Our target is an oxidoreductase of the aldo/keto reductase family: MVNIPTFKLNDGNEIPSFGFGTFQIPADGTTYQAVKNALAAGYRHIDTATAYFNEQEVGKAIKDSGIPRDQIWVTSKLWLQDYAYEDAKKAIDLSLKKLGLDYMDMYLIHQPYGKVDEAWKALEEAQKAGKIRSIGVSNMTPKIWNKFVPSFDVMPAVNQVEFNPYFQQKELRQNHG

We start from this 63-residue minibinder: MQRYVMTIRSEDLPPVRLIILELISLRRDGDNYVVDYIADSGEPKEFEDEVDEITVRPLNDDD

Predicted starting complex, target first:
């Protein structure tokens, strides 16, 4: 049993405190090997996205690892081309199919452009259906947060943002879970 | 087949780039840009938001 520290999210789920990101890793077998190696090294959180085009290799590496599914936290992200409600529903199912999973541990609105409210409605329904355990947003500024989040039925579990050493917003850090 | 790059810019956010097959229409509706396009997947899509700039330019690939 690997002992990995976790953070408790506002929905009660526990996310491993460090994760292996797959941004810019090509889907020519490289992502597969990198994720397999990360899991062998003790990582239990794998972070991908629709826009990284490597979800299928991530899923294969997870399956081939032999690690029980409930011991691995898988994060993916919805891309802005699919924020319309019906497109978002299809994209959630497509990410599950590419990953080869019955559920994702976390799914994020990747960028806060466009029909964020429609995309969020689809994420809320997917969470209720058991397809996604934790739902969240990424890169929201306080202005955009205040535009959308008050109307959400489910509060985002995280707002995944890059820390800026020059400026640090308390609201963004408090919403990170 | 000629593909295009749609770039979406806003002062408060990092720019985003999308590869698209075709721009159908680009217009203003109040403070919003409204874009109808064919995504790289071939599916018709719509983008609408209050952003600073949307540009579309050819992706420099040979057929």
């Amino acid at each position: 049993m690997v002992n990995i520290p976790t953070f408790k999210l506002n929905d009660g789920n526990e996310i491993p405190s460090f994760g292996f990101g797959t941004f810019q890793i090509p889907a020519d077998g490289t992502t597969y090997q990198a994720v397999k190696n990360a899991l062998a090294a003790g990582y239990r959180h794998i972070d991908t996205a629709t826009a990284y085009f490597n979800e299928q290799e991530v899923g294969k590496a997870i399956k081939d690892s032999g690690i029980p599914r409930d011991q691995i936290w898988v994060t993916s992200k919805l891309w802005l081309q699919d924020y319309a409600y019906e497109d978002a529903k299809k994209a959630i199912d497509l990410s599950l199919k590419k990953l080869g999973l019955d559920y994702m541990d976390m799914y994020l609105i990747h960028q806060p452009y466009g029909k964020v409210d429609e995309a969020w409605k689809a994420l809320e329904e997917a969470q209720k259906a058991g397809k996604i355990r934790s739902i969240g947003v990424s890169n929201m500024t306080p202005k955009i947060w205040n535009k959308f989040v008050p109307s959400f039925d489910v509060m985002p579990a995280v707002n995944q943002v890059e820390f800026n050493p020059y400026f640090q917003q308390k609201e963004l850090r408090q919403n990170h879970g | 087949m000629q593909r295009y790059v749609m770039t979406i810019r806003s002062e408060d956010l990092p720019p985003v780039r999308l590869i698209i097959l075709e721009l159908i229409s680009l217009r203003r509706d109040g403070d919003n840009y409204v874009v109808d396009y064919i995504a790289d997947s071939g599916e018709p899509k719509e983008f609408e938001d209050e952003v600073d700039e949307i540009t579309v330019r050819p992706l420099n690939d040979d057929d």

Let's look at the site. Target W79, L80, Y113 and G114 offer a packing surface built from loops, with polar Q81 and Q111, acidic D82 and D87, and basic K115 and K147 around it. The binder meets it mainly with its second and fourth strands. Throughout, residues numbered up to 63 are the binder's, and higher numbers are the target's.

Every structure and binding effect here comes from computation, with no experiment behind it. Each step is compared with the baseline, the best design so far.

## Step 1: E50D and I54V

We begin with loop residue E50 and fifth-strand I54, neither in steady contact with the target. Shortening both is predicted to boost binding, and the pair becomes our baseline.

D50 forms a salt bridge with target K147, while V54 stays out of contact. That bridge is a plausible cause, but the swaps come together, and the binder also shifts, taking L13 and P14 off Y113.

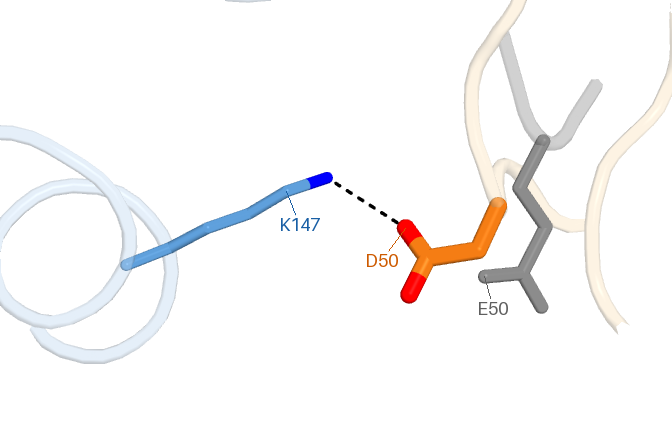
E50D beside K147, with the old side chain gray, the new one orange and target residues blue. The close-ups each come from a single predicted structure, whose polar contacts are dashed; the text goes by what most predictions agree on, which may be fewer bonds.

## Step 2: F47Q and D49Q

On the fourth strand, F47 packs against L80, Y113 and G114. D49 touches the latter two, hydrogen-bonds to the G114 backbone and pairs with K147. With glutamine at both positions, predicted binding is sharply reduced.

Q47 keeps only L80, adding a backbone hydrogen bond, and Q49 just grazes the surface. The binder moves and D50 loses K147. Giving up both ring and charge probably undoes this patch.

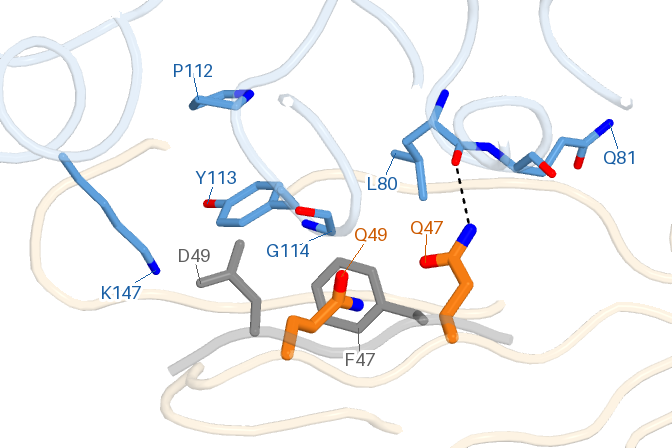
F47Q and D49Q among L80, Y113, G114 and K147.

## Step 3: V16A and D49F

Second-strand V16 rests on W79, Q111 and Y113, while D49 bridges G114 and K147. This pair of swaps is predicted to diminish binding greatly.

A16 reaches only Y113. F49 packs on L80, Y113 and G114, but F47 loses the last two as the binder shifts. The added ring apparently cannot repay the lost polar bonds and thinner packing.

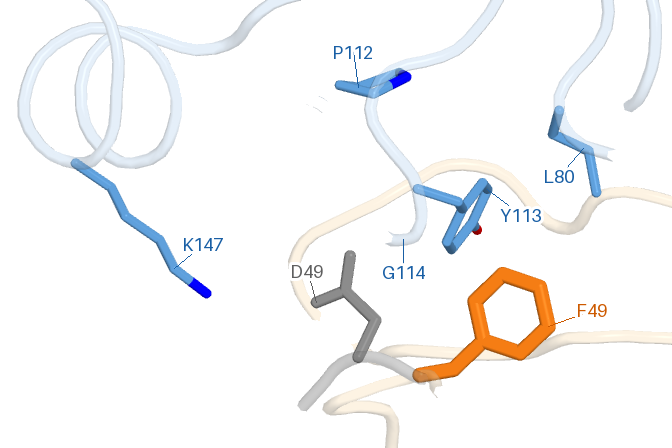
D49F near L80, Y113, G114 and K147.

## Step 4: L18F and F47L

Now leucine and phenylalanine trade places: second-strand L18 touches W79 and L80, and F47 covers L80, Y113 and G114. Predicted binding is about the same, so we keep the baseline.

F18 adds Q81, and L47 holds only Y113. In the shifted pose, K45 gains a hydrogen bond to the Q81 backbone while D49 loses K147. Gains and losses may cancel.

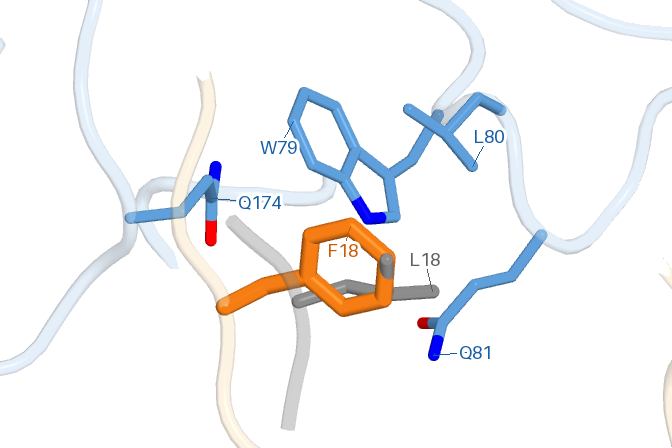
L18F beside W79, L80 and Q81.

## Step 5: E48R

E48, on the fourth strand, only brushes G114. Reversing its charge is predicted to boost binding, and we carry R48 forward.

The arginine just skims G114 and K115, and elsewhere E11 settles against T141. This lone swap earns the credit, but the contacts offer no clear explanation.

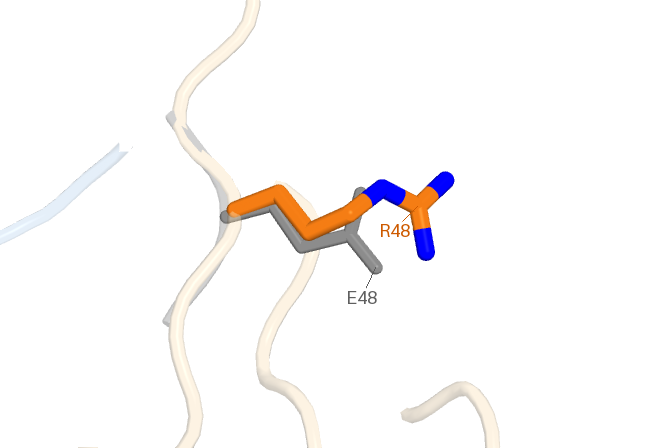
E48R, with no target residue close enough to draw.

## Step 6: L18Y and F47W

L18 now lies against W79, L80 and Q81, and F47 against L80, Y113 and G114. When both grow, predicted binding is heavily reduced.

Y18 keeps its partners and even hydrogen-bonds to Q81, while W47 loses L80. One or both rings may be too bulky here.

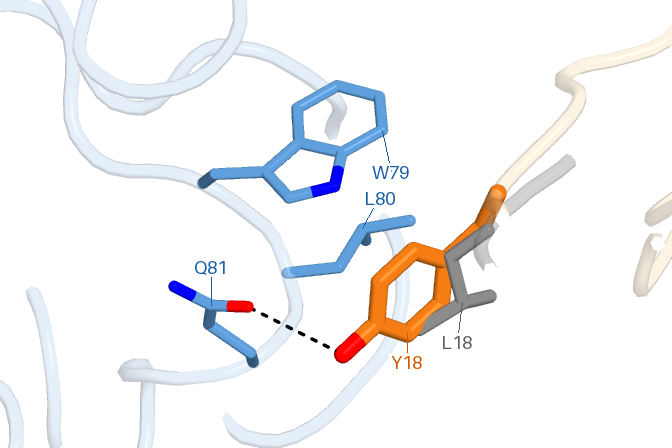
L18Y beside W79, L80 and Q81.

## Step 7: E11I and F47Y

Loop residue E11 hydrogen-bonds to T141; F47 sits on its patch around Y113. Together, these swaps are predicted to diminish binding.

I11 leaves the target, while Y47 keeps the phenylalanine's partners. D12 gains a salt bridge to K143, but D50 loses K147. The lost polar links may be responsible, though the added hydroxyl could also contribute.

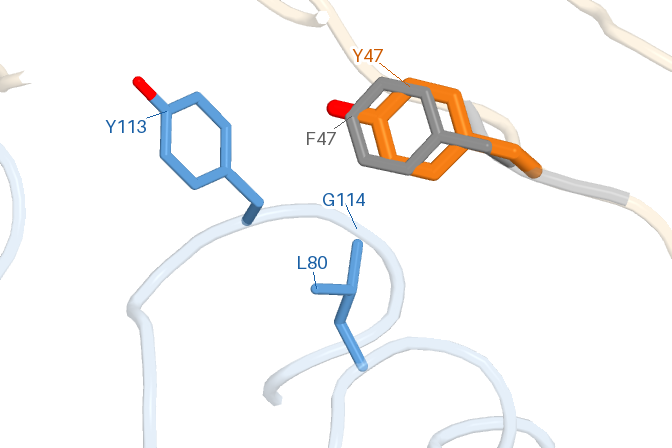
F47Y against L80, Y113 and G114.

## Step 8: E53S

E53, on the fifth strand, has no lasting target contact. With serine there, predicted binding is essentially unchanged, and the baseline stands.

S53 finds no partner either, as we might expect away from the interface.

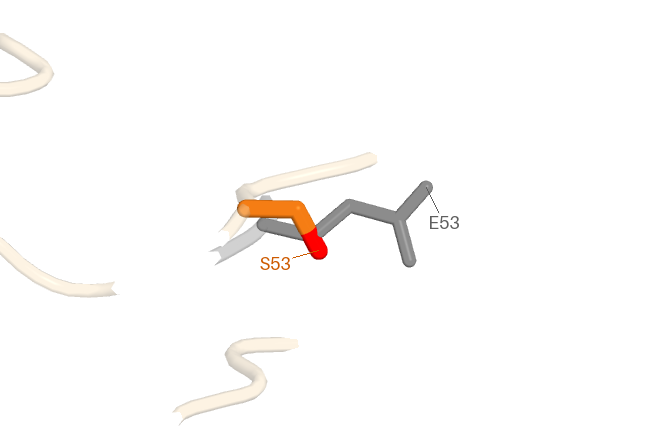
E53S, with no target residue near enough to show.

## Step 9: L13F and D49K

Loop residue L13 leans on T141, and D49 engages G114 and K147. These swaps are predicted to diminish binding severely.

No reliable pose emerges, so we cannot read new contacts. A lysine facing K147 would replace attraction with repulsion, a likely cause, although F13 may share the blame.

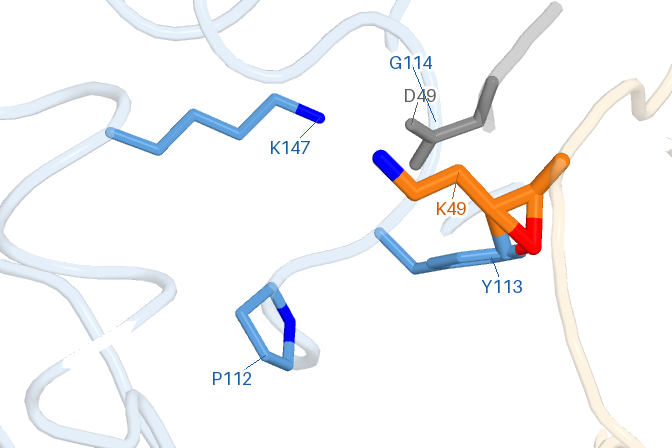
D49K with Y113, G114 and K147.

## Step 10: V16T

V16 nestles among W79, Q111 and Y113. Threonine leaves predicted binding much as it was, and we keep valine.

T16 has a similar branched shape, retains those neighbours and hydrogen-bonds to Q111. That bond perhaps just offsets the cost of burying a hydroxyl.

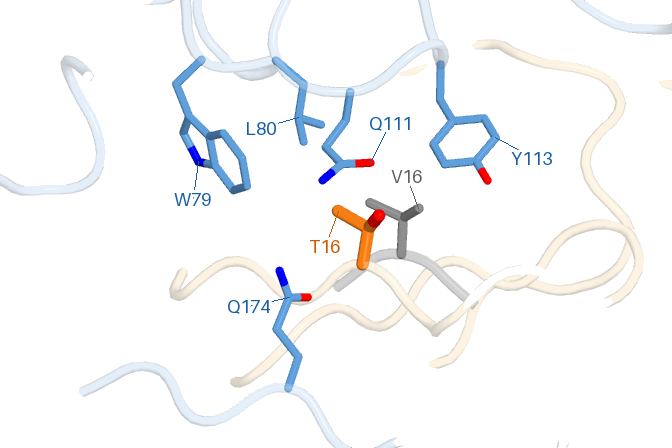
V16T among W79, Q111 and Y113.

## Step 11: Y37Q and F47W

Third-strand Y37 packs against Q81, and F47 spans L80, Y113 and G114. For this pair, predicted binding is greatly reduced.

Q37 trades packing for a hydrogen bond to Q81, and W47 again misses L80. Both designs containing W47 fall steeply, suggesting that it is too large, though it never appears alone.

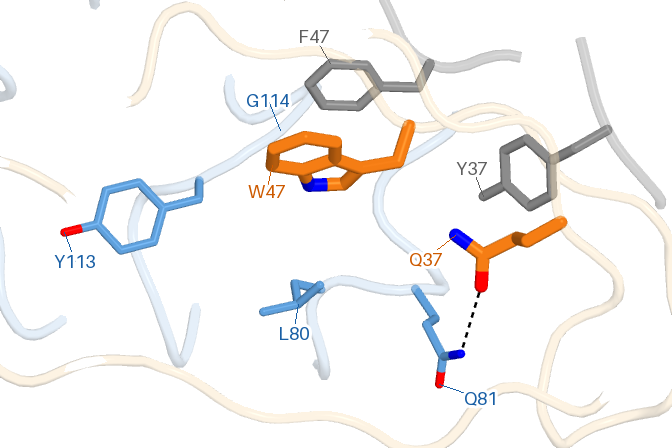
F47W and Y37Q near L80, Q81, Y113 and G114.

## Step 12: E46R

E46 forms a salt bridge from the fourth strand to K115. Arginine here is predicted to diminish binding.

R46 finds no steady partner, and E11 lets go of T141. The simplest reading is that K115 favors an acid opposite it.

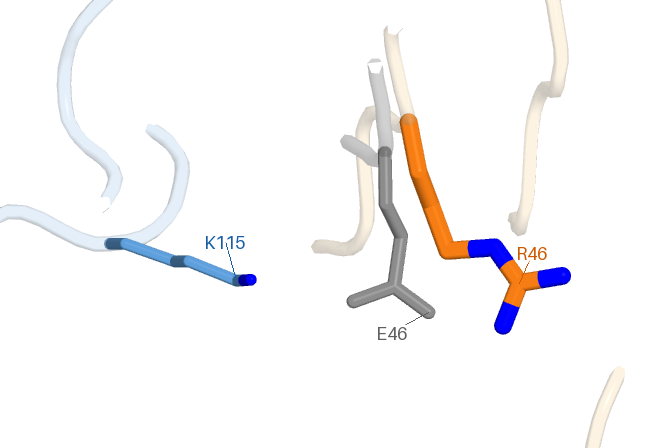
E46R and target K115.

## Step 13: R17F and F47H

Second-strand R17 barely reaches W79, while F47 covers L80, Y113 and G114. After both swaps, predicted binding is reduced.

F17 only grazes W79, Q169 and L172, and H47 keeps just Y113. The binder shifts, breaking the links from E11 to T141 and D49 to K147. Histidine may be too polar for this patch.

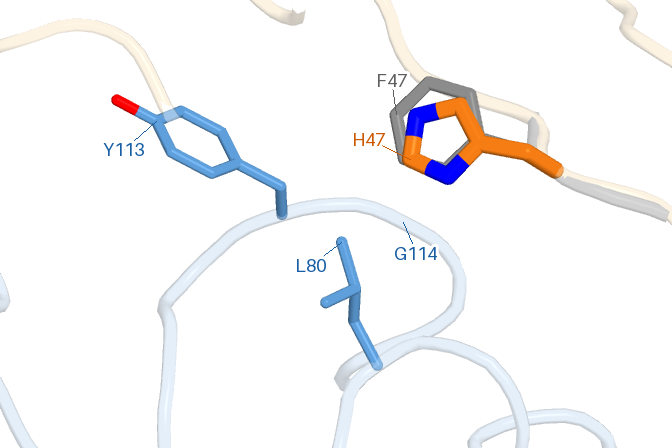
F47H near L80, Y113 and G114, with the old binder laid onto the new pose.

## Step 14: I8L

I8 reaches from the first strand to Y113. Predicted binding hardly moves with leucine, so isoleucine stays.

L8 makes the same contact, suggesting that either hydrophobic shape will serve.

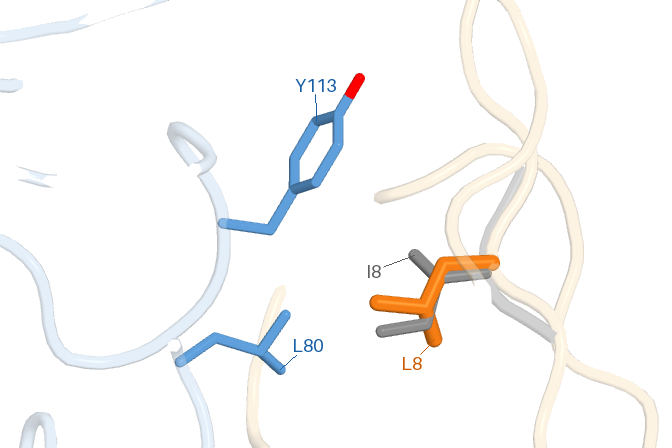
I8L near L80 and Y113.

## Step 15: N32D and R48E

Third-strand N32 has no steady target contact, and R48 skims G114 and K115. Making both acidic is predicted to diminish binding.

D32 stays clear, and E48 only brushes G114. The loss fits with undoing step 5, though contacts don't explain it and D32 may contribute.

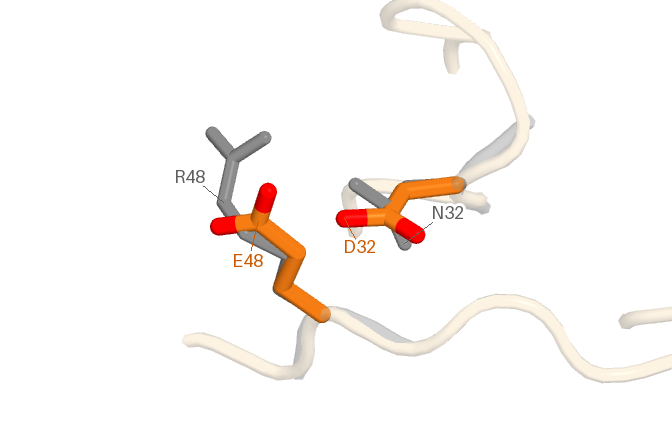
R48E and N32D, with no target residue close enough to draw.

## Step 16: E43R and E46K

On the fourth strand, E43 sits near the like-charged D87, and E46 pairs with K115. With both charges reversed, predicted binding is reduced.

R43 gains a salt bridge to D87, but K46 has no partner. As in step 12, losing the K115 bridge seems costly, apparently outweighing any benefit from R43.

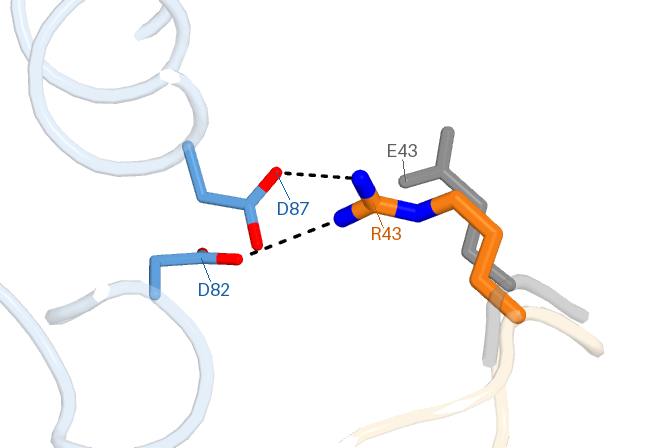
E43R near D82 and D87.

## Step 17: R48Q and V51A

R48 lightly touches G114 and K115, and loop residue V51 packs on Y113. The two swaps are predicted to diminish binding.

Q48 remains peripheral, A51 falls short of Y113, and E11 loses T141. Either the missing arginine or the lost packing could account for the drop.

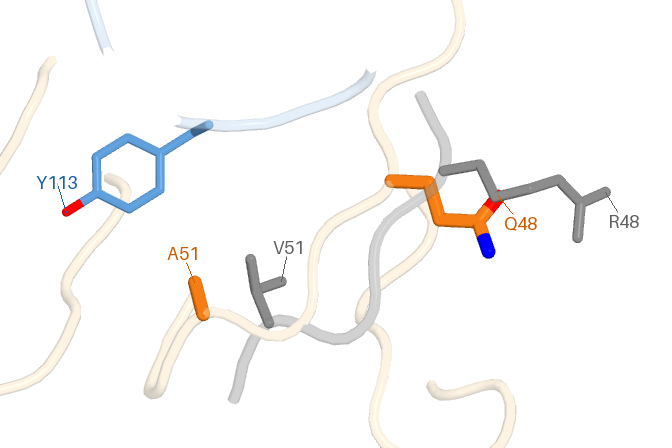
R48Q and V51A with target Y113.

## Step 18: A39Y and S41N

Third-strand A39 scarcely reaches Q81, and loop residue S41 has no steady partner. Predicted binding is improved, and we keep both swaps.

Y39 packs against Q81 and hydrogen-bonds to it, while N41 stays out of contact. Tyrosine's longer reach is the likelier cause, although neither swap is tested alone.

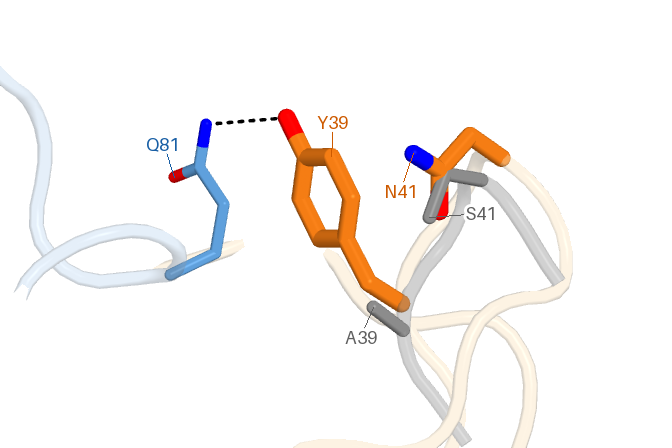
A39Y and S41N with target Q81.

## The best design and what the target wants

Our best design carries A39Y, S41N, E48R, E50D and I54V: MQRYVMTIRSEDLPPVRLIILELISLRRDGDNYVVDYIYDNGEPKEFRDDVDEVTVRPLNDDD

Its interface is modelled with confidence, and its predicted binding is far better than at the start.

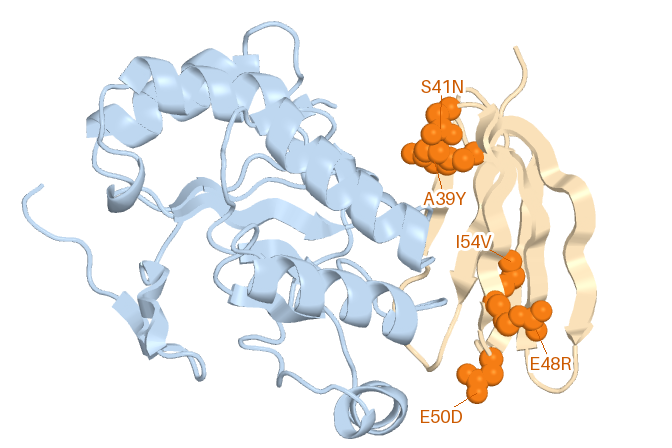
The final complex, target pale blue and binder pale orange, with changed side chains as orange spheres.

So what do the predictions favor? First, moderately sized side chains around target Y113, W79 and L80: isoleucine or leucine at 8, valine or threonine at 16, L18, F47 and V51. Leucine at 47 is tolerated alongside F18.

Second, they favor matched charges: E46 facing K115, D49 and D50 facing K147, and the unvaried K45 facing D82 and D87. At the edges, they favor Y39 against Q81, E11 against T141 and, for unclear reasons, R48.

They argue against a positive charge at 46 and, with less certainty because the swaps come paired, against replacing D49, putting tryptophan or polar residues at 47, or shrinking 16 or 51 to alanine.